# Substitutions in an antibody Fv against a PAAR domain-containing protein

The surface that the antibody covered on this PAAR domain-containing protein combined short strands and adjoining loops, with arginines and aspartates set among hydrophobic side chains. The structures and all effects on binding were computed, and are presumably reasonable guesses rather than measurements.

Target sequence: MPAPIRLGDPTTGGGRVISARLGNFATIDGKPVVVRGDRANCQRHHGIFAFLEADDSSTFDDLGIVLQGHRLACGCHALSTLGASFDVTPTAPHAGGVAVAACGRPAV

Starting design: VH: EVQLVQSGAEVKKPGSSVKVSCKASGYTFTDYFMHWVRQAPGQGLEWIGYIYPEDDITKYAQKFQGRVTLTSDKSTSTAYMELSSLRSEDTAVYYCARDKYGGGLLDVWGQGTTVTVSS VL: DIQMTQSPSSLSASVGDRVTITCRASEHIRLFLSWYQQKPGKVPKLLIYNAKRLQEGVPSRFSGSGSGTDFTLTISSLQPEDVATYYCQHDDVEGVTFGQGTRLEIK

Predicted structure:
Amino acid sequence: MPAPIRLGDPTTGGGRVISARLGNFATIDGKPVVVRGDRANCQRHHGIFAFLEADDSSTFDDLGIVLQGHRLACGCHALSTLGASFDVTPTAPHAGGVAVAACGRPAV
Amino acid sequence: EVQLVQSGAEVKKPGSSVKVSCKASGYTFTDYFMHWVRQAPGQGLEWIGYIYPEDDITKYAQKFQGRVTLTSDKSTSTAYMELSSLRSEDTAVYYCARDKYGGGLLDVWGQGTTVTVSS
Amino acid sequence: DIQMTQSPSSLSASVGDRVTITCRASEHIRLFLSWYQQKPGKVPKLLIYNAKRLQEGVPSRFSGSGSGTDFTLTISSLQPEDVATYYCQHDDVEGVTFGQGTRLEIK
């Protein structure tokens, strides 16, 4: 599983995630996770845009969590500050939680 | 403690402008939206707009587009609402409110600023 | 343009009653609805966010339910201090919309 996006994470458009509708209900290392419909500002596209993509297999209140690579309406995406330390290894499924970190990959 | 402290009451004549201030404390001012909401006597809540202070992105309700300007001063952690071309129906209490999680969750409200527009 | 319509516009109830206030959105809004309480002479106070999540410090007799277009605020056992006007509120990237309010009194 790619790394979850959290409140305050930067975006490829020069902004950052500015919304976390679940608040402190769902956190990783003290920062709220981000769900479908949460928002980020984007300097490149000059506005505030919602996440249109999320992982519908990992939900809170039927809202999928946003992972690295999931797109905002402007086409940009957020970059997880959890990076390589949150790589998901599929050898043993875990009950009831966000799995171990996904490793982000550099662009070619 | 998170607090929003607004400027004092204003009495204005029709056709003039008013600028209301909202000083924030107890949190990182640039991380949160600031909304403005008004309430005419005996009426409900009416959203005016928001500003995101980090980069001054604003959104205004269509009713106020062209008459309202939202600004902020990061150095003093203060948001401002200026409303021009005042009319008697602009008589209201004007609130600033912080958006807790960027999702329109107005968790902390200023005390309100009464603006009275009369001849 | 999303409209939020509350029902009823006003009501009176006795202490201890179960009180239900509804809010209908003019289109599907998922869970993106909040409830506010405004006591006479006071500033509004956030009660419920994301349709059903209780804001910190709000008494547990308050609850919210619903998704999509139909939402409900419930007070399980009305107390004298619950005399207020209640507002639902929706937000999206275009801004905020409040319902018209529901005035609750003790009879």

Numbering is sequential along each chain. Antibody residues are marked heavy or light, and all others belong to the target.

1. The first variant combined heavy G103L and light N50S. The glycine had grazed target Ser19, Arg21 and Arg39, while the asparagine had hydrogen-bonded to the Arg21 backbone. It ranked lower than the starting design, which remained the running best. The serine kept that bond and the leucine lay against Ser19, Ala20 and Arg21, so the contacts did not explain the decline.

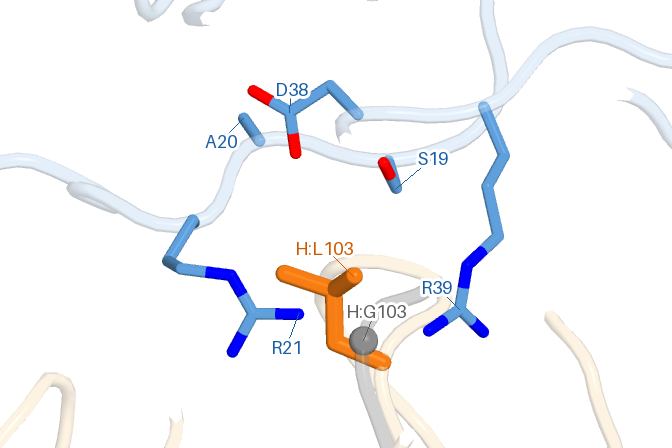
Heavy G103L near target Ser19, Ala20 and Arg21, with the old side chain gray, the new one orange and target residues blue. Only one of the repeated predictions is pictured each time, with dashes for its possible hydrogen bonds; only those that persist from model to model count as bonds in the text.

2. Heavy D31F, light L31G and light R53D came together. Heavy Asp31 had formed a salt bridge with Arg16, light Leu31 had touched Asp61, and light Arg53 had paired with Asp61 while resting on Phe25. The modelled interface deteriorated severely, leaving no reliable placement for the antibody. Putting a carboxylate near Asp61 while removing one from Arg16 may have contributed.

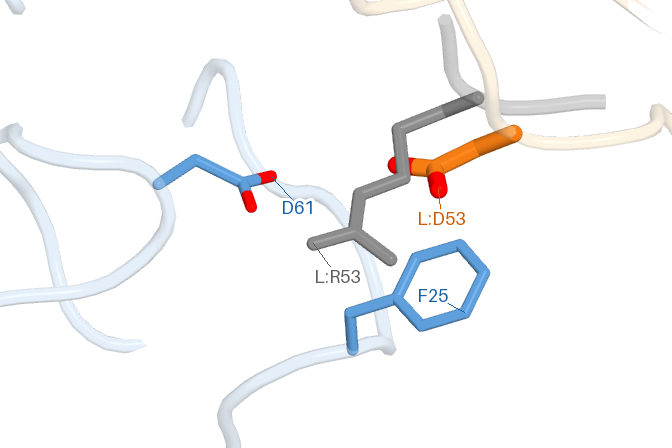
Light R53D beside target Phe25 and Asp61.

3. Heavy G103L returned with heavy G104S and light R30Y. Both glycines had skimmed Arg39, and the light-chain arginine had sat near the similarly charged Arg36. This variant ranked far lower. Its binding geometry was uncertain, but replacing adjacent glycines could have restricted the shape of heavy CDR3.

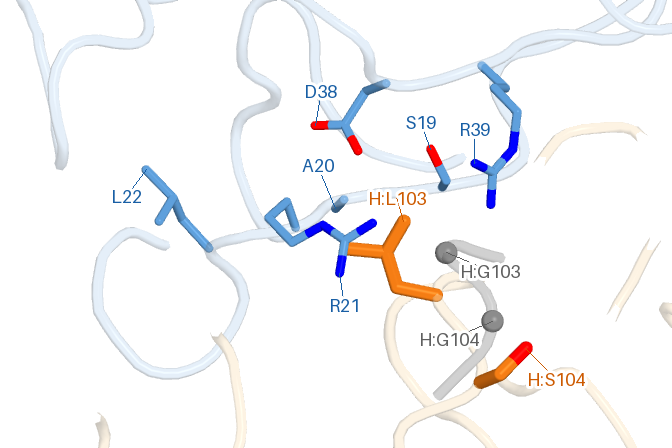
Heavy G103L and G104S near target Ser19, Arg21 and Arg39.

4. Heavy Y52D was paired with light D92L. The tyrosine had hydrogen-bonded to Arg16 and leaned on Ile18 and Asn41, whereas light Asp92 had only brushed Arg39. The pair underperformed badly in silico. No dependable pose emerged, perhaps because a small charged group was a poor replacement for a ring against Ile18.

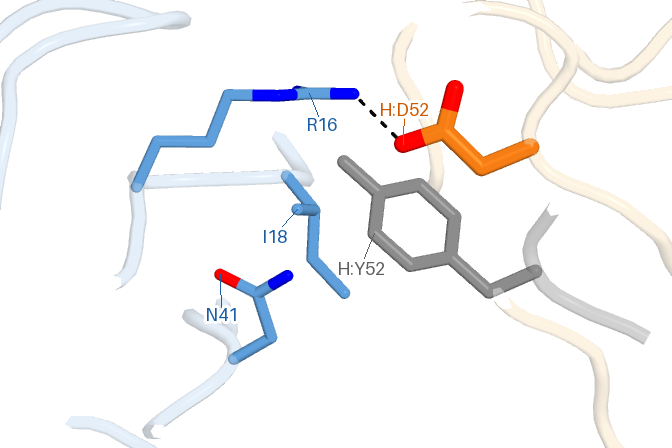
Heavy Y52D with target Arg16, Ile18 and Asn41.

5. Next came heavy E54M, light R53F and light D91W. Heavy Glu54 had grazed Arg16, light Arg53 had contacted Phe25 and Asp61, and light Asp91 had formed salt bridges with Arg21 and Arg39. The variant ranked much lower. The phenylalanine still met Phe25 and the tryptophan met Arg21, but the salt bridges at both positions vanished, as did the bond from heavy Tyr52 to Arg16. The combined polar losses were a plausible cause.

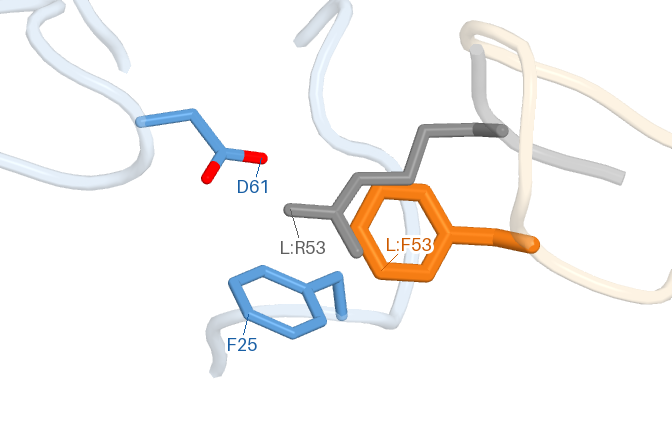
Light R53F beside target Phe25 and Asp61.

6. Heavy Y52F and Y101F accompanied light R53M. Heavy Tyr52 had bonded to Arg16, heavy Tyr101 had touched Gly23 and made a backbone hydrogen bond with Ala20, and light Arg53 had engaged Phe25 and Asp61. The modelled interface improved, making this the running best. The rings kept their contacts with Ile18 and Gly23, the backbone bond survived, and the methionine rested on Phe25. Heavy Glu54 now paired with Arg16 and bonded to Asn41, possibly compensating for the lost polar contacts, though no substitution could be credited alone.

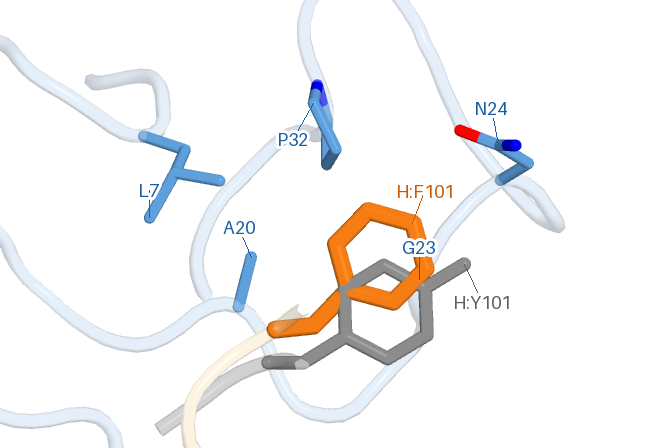
Heavy Y101F among target Ala20, Gly23, Asn24 and Pro32.

7. Light L31F replaced a leucine that had lain against Asp61. It outperformed the running best in silico and was carried forward. The ring reached Leu22 as well, and this added hydrophobic contact probably helped. Elsewhere, heavy Tyr50 gained a hydrogen bond to Arg39 and light Arg30 one to the Asp61 backbone, although salt bridges from light Lys52 to Asp61 and light Asp91 to Arg21 were lost.

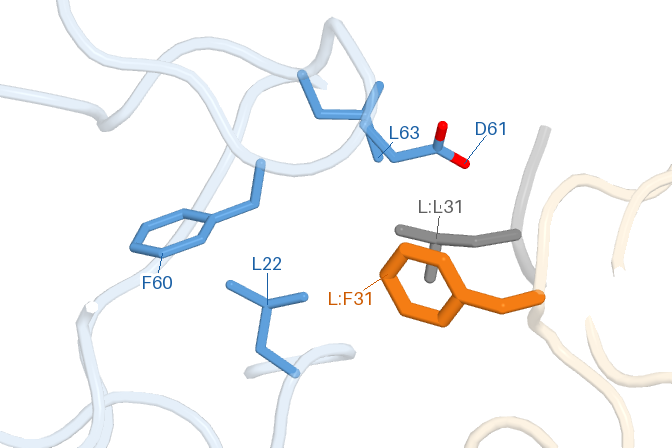
Light L31F near target Leu22, Asp61 and Leu63.

8. Heavy D55N joined light F31L and Y49W. Heavy Asp55 had hydrogen-bonded to Asn41, light Phe31 had covered Leu22 and Asp61, and light Tyr49, in the framework, had skirted Leu22 through Asn24. The combination was expected to reduce affinity greatly. The tryptophan settled against Leu22 and Gly23, but light Leu31 fell short of Leu22 and heavy Asn55 lost the Asn41 bond. Those losses may have outweighed the gain.

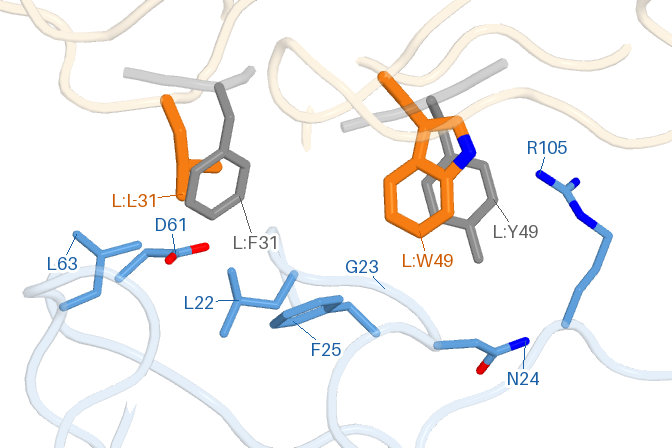
Light F31L and Y49W with target Leu22, Gly23, Asp61 and Leu63.

9. Heavy I57S changed an isoleucine that had rested on Gly47 and Ile48. The modelled interface deteriorated sharply. The serine retained only Ile48, and heavy Phe52 lost contact with Asn41, suggesting that this strand favored a larger, nonpolar partner.

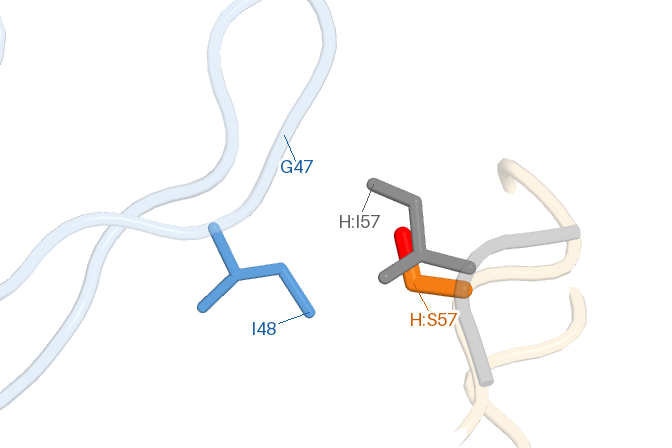
Heavy I57S beside target Gly47 and Ile48.

10. Heavy F33I, I57V and F101M were combined. Heavy Phe33 had spanned Ile18 and Ile48, heavy Ile57 had covered Gly47 and Ile48, and heavy Phe101 had lain over Gly23, Asn24 and Pro32. The variant ranked lower. The pose shifted, and while the isoleucine and valine kept those partners, the methionine lost Asn24 and Pro32 and gained a backbone bond to Ser19. Flat rings may have covered these surfaces better.

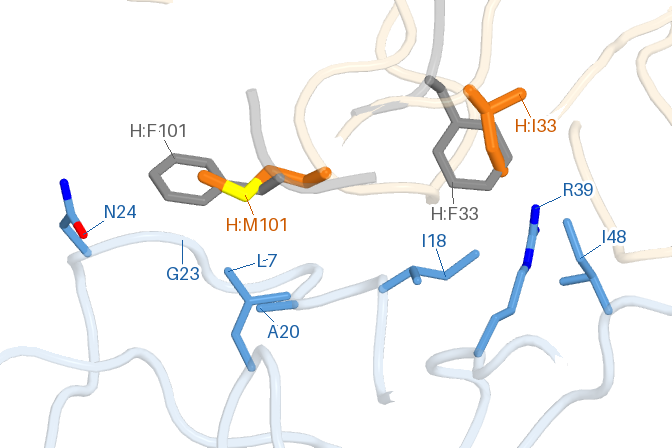
Heavy F101M and F33I near target Ile18, Ala20, Gly23 and Ile48.

11. Heavy G102D altered a glycine whose backbone had hydrogen-bonded to Arg39. A large reduction in affinity was predicted, and the antibody could not be placed with confidence. Although aspartate complements arginine in charge, this position may have lacked room for it or required a backbone conformation suited to glycine.

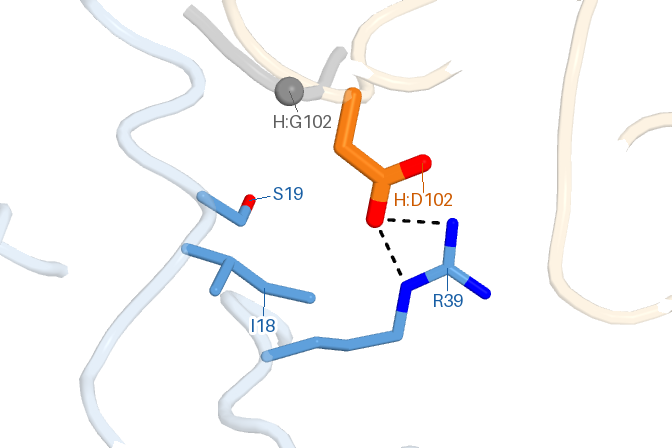
Heavy G102D with target Ile18, Ser19 and Arg39.

12. Heavy F101M was tried with light R30L and M53V. The phenylalanine had covered Gly23, Asn24 and Pro32, light Arg30 had bonded to the Asp61 backbone and touched Leu63, and light Met53 had met Phe25. This variant fell far below the running best. Without a trustworthy pose, the loss could not be traced to particular contacts.

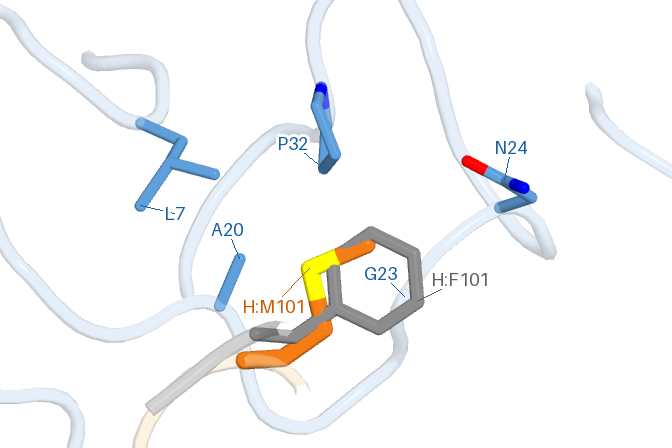
Heavy F101M among target Ala20, Gly23, Asn24 and Pro32.

13. Heavy G103A and light E94D changed residues that had no persistent target contact in the running best. The ranking was essentially unchanged, and the variant was not carried forward. The alanine just reached Ala20 and Arg21 and the aspartate remained unengaged, consistent with little effect on the interface.

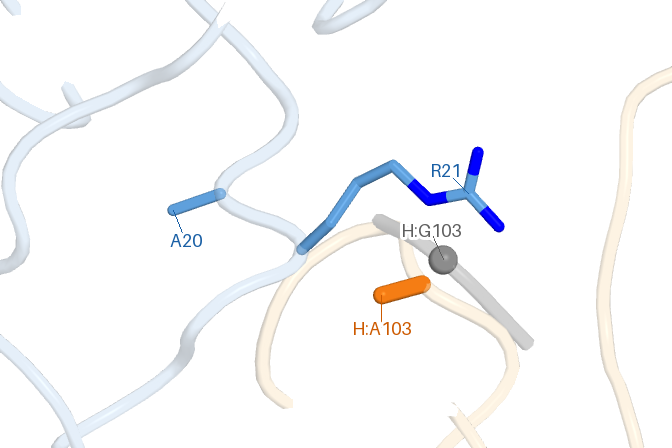
Heavy G103A beside target Ala20 and Arg21.

14. Heavy Y50F removed the hydroxyl from a tyrosine that had hydrogen-bonded to Arg39. It underperformed in silico. The phenylalanine made no lasting target contact, and heavy Phe52 slipped from Asn41, so the hydroxyl had probably been this residue's useful link to the target.

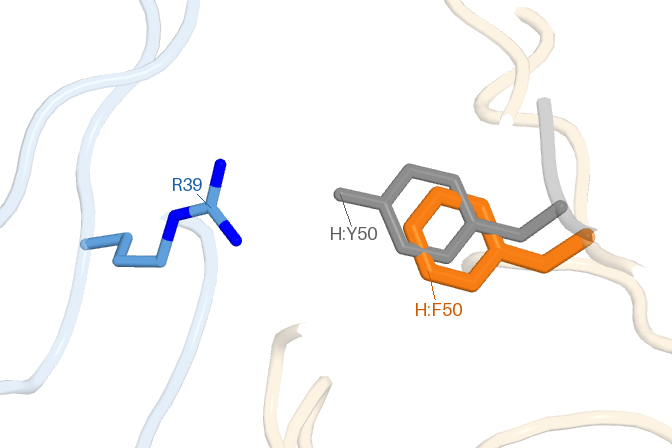
Heavy Y50F near target Arg39.

15. Heavy F52L came with light F32L and D91G. Heavy Phe52 had contacted Ile18, Asn41 and Ile48, light Phe32 had rested on Arg21 and Leu63, and the light Asp91 backbone had bonded to Arg21. The modelled interface deteriorated greatly. Heavy Leu52 only grazed Ile18, light Leu32 lost Leu63, and the glycine disengaged. Heavy-chain hydrogen bonds to Arg16, Arg39 and Asn41 also disappeared, suggesting a general loosening despite a new salt bridge from light Glu94 to Arg39.

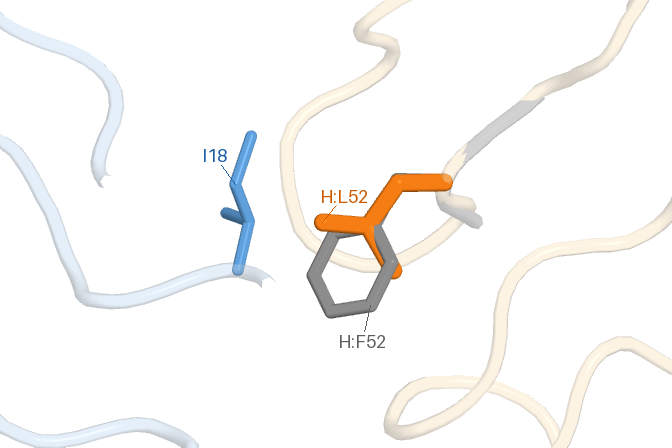
Heavy F52L beside target Ile18, with the old binder superimposed on the new pose.

16. Heavy T58P and G103A were paired, at positions where neither old residue had consistently touched the target. The variant ranked higher and became the running best. The alanine now sat against Arg21, the proline made no regular contact, and light Asp91 lost its backbone bond to Arg21. Since the same alanine had brought no gain alongside light E94D, the proline may have helped by stiffening heavy CDR2, but it was never tested alone.

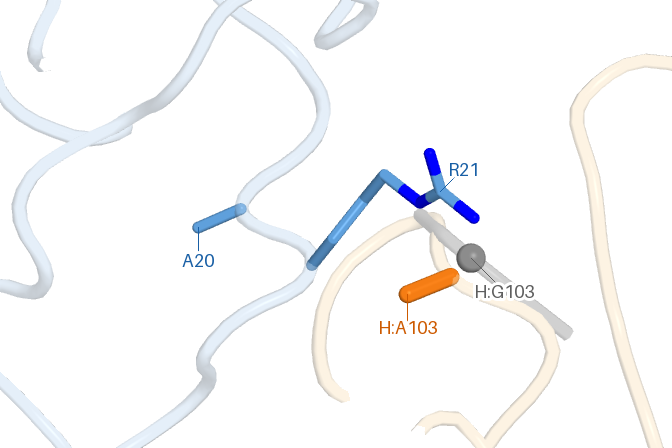
Heavy G103A with target Ala20 and Arg21.

17. Heavy F33M, I57E and F101S were introduced together. Heavy Phe33 and Ile57 had between them covered Ile18, Gly47 and Ile48, and heavy Phe101 had covered Gly23, Asn24 and Pro32. The set was expected to reduce affinity substantially. The methionine scarcely reached the isoleucines, the glutamate moved to His46, and the serine kept only the Ala20 backbone bond. Light Asp91 regained its salt bridges, which apparently could not offset the lost hydrophobic contact.

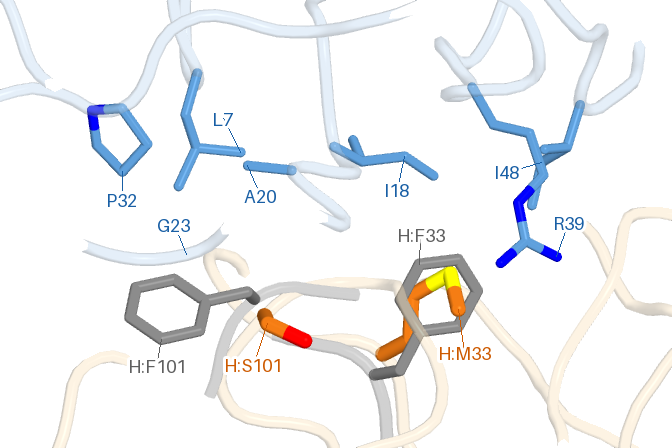
Heavy F101S and F33M near target Ile18, Ala20, Pro32 and Ile48.

The overall best was variant 16, which ranked far higher than the start. It carried heavy Y52F, T58P, Y101F and G103A, with light L31F and R53M.

Final design: VH: EVQLVQSGAEVKKPGSSVKVSCKASGYTFTDYFMHWVRQAPGQGLEWIGYIFPEDDIPKYAQKFQGRVTLTSDKSTSTAYMELSSLRSEDTAVYYCARDKFGAGLLDVWGQGTTVTVSS VL: DIQMTQSPSSLSASVGDRVTITCRASEHIRFFLSWYQQKPGKVPKLLIYNAKMLQEGVPSRFSGSGSGTDFTLTISSLQPEDVATYYCQHDDVEGVTFGQGTRLEIK

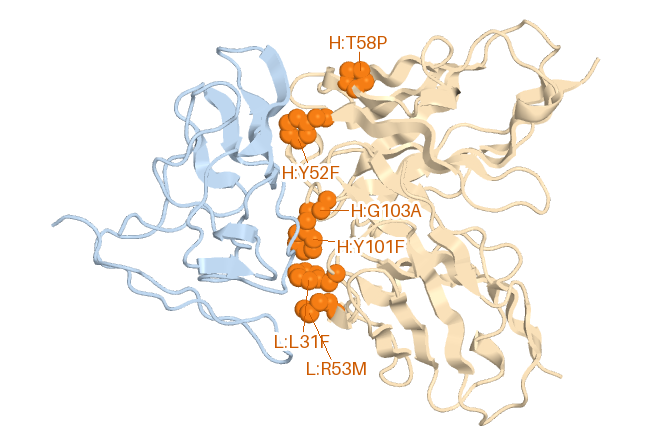
The final complex, with the target pale blue, the antibody pale orange and side chains that differ from the start as orange spheres.

The predictions favored broad hydrophobic coverage of this target. Heavy Phe33, Phe52 and Ile57 covered the patch around Ile18 and Ile48, and heavy Phe101 lay over Gly23, Asn24 and Pro32. Light Phe31 and Phe32 enclosed Leu22, while light Met53 met Phe25. Single substitutions supported a sizeable nonpolar side chain at heavy 57 and a ring at light 31; the other preferences were inferred from combinations.

Around these patches, the favored designs offered heavy Asp31 and Glu54 to Arg16, heavy Asp55 to Asn41, and light Arg30 to the Asp61 backbone. Arg39 was best served by keeping the heavy Tyr50 hydroxyl and the heavy Gly102 backbone. Heavy 103 accepted glycine or alanine, whereas both variants with leucine there ranked lower. The predictions disfavored swapping the central hydrophobic residues for smaller or polar ones and placing aspartate at heavy 102. Salt bridges alone were a poor guide, since some disappeared as the modelled interface improved and returned as it deteriorated.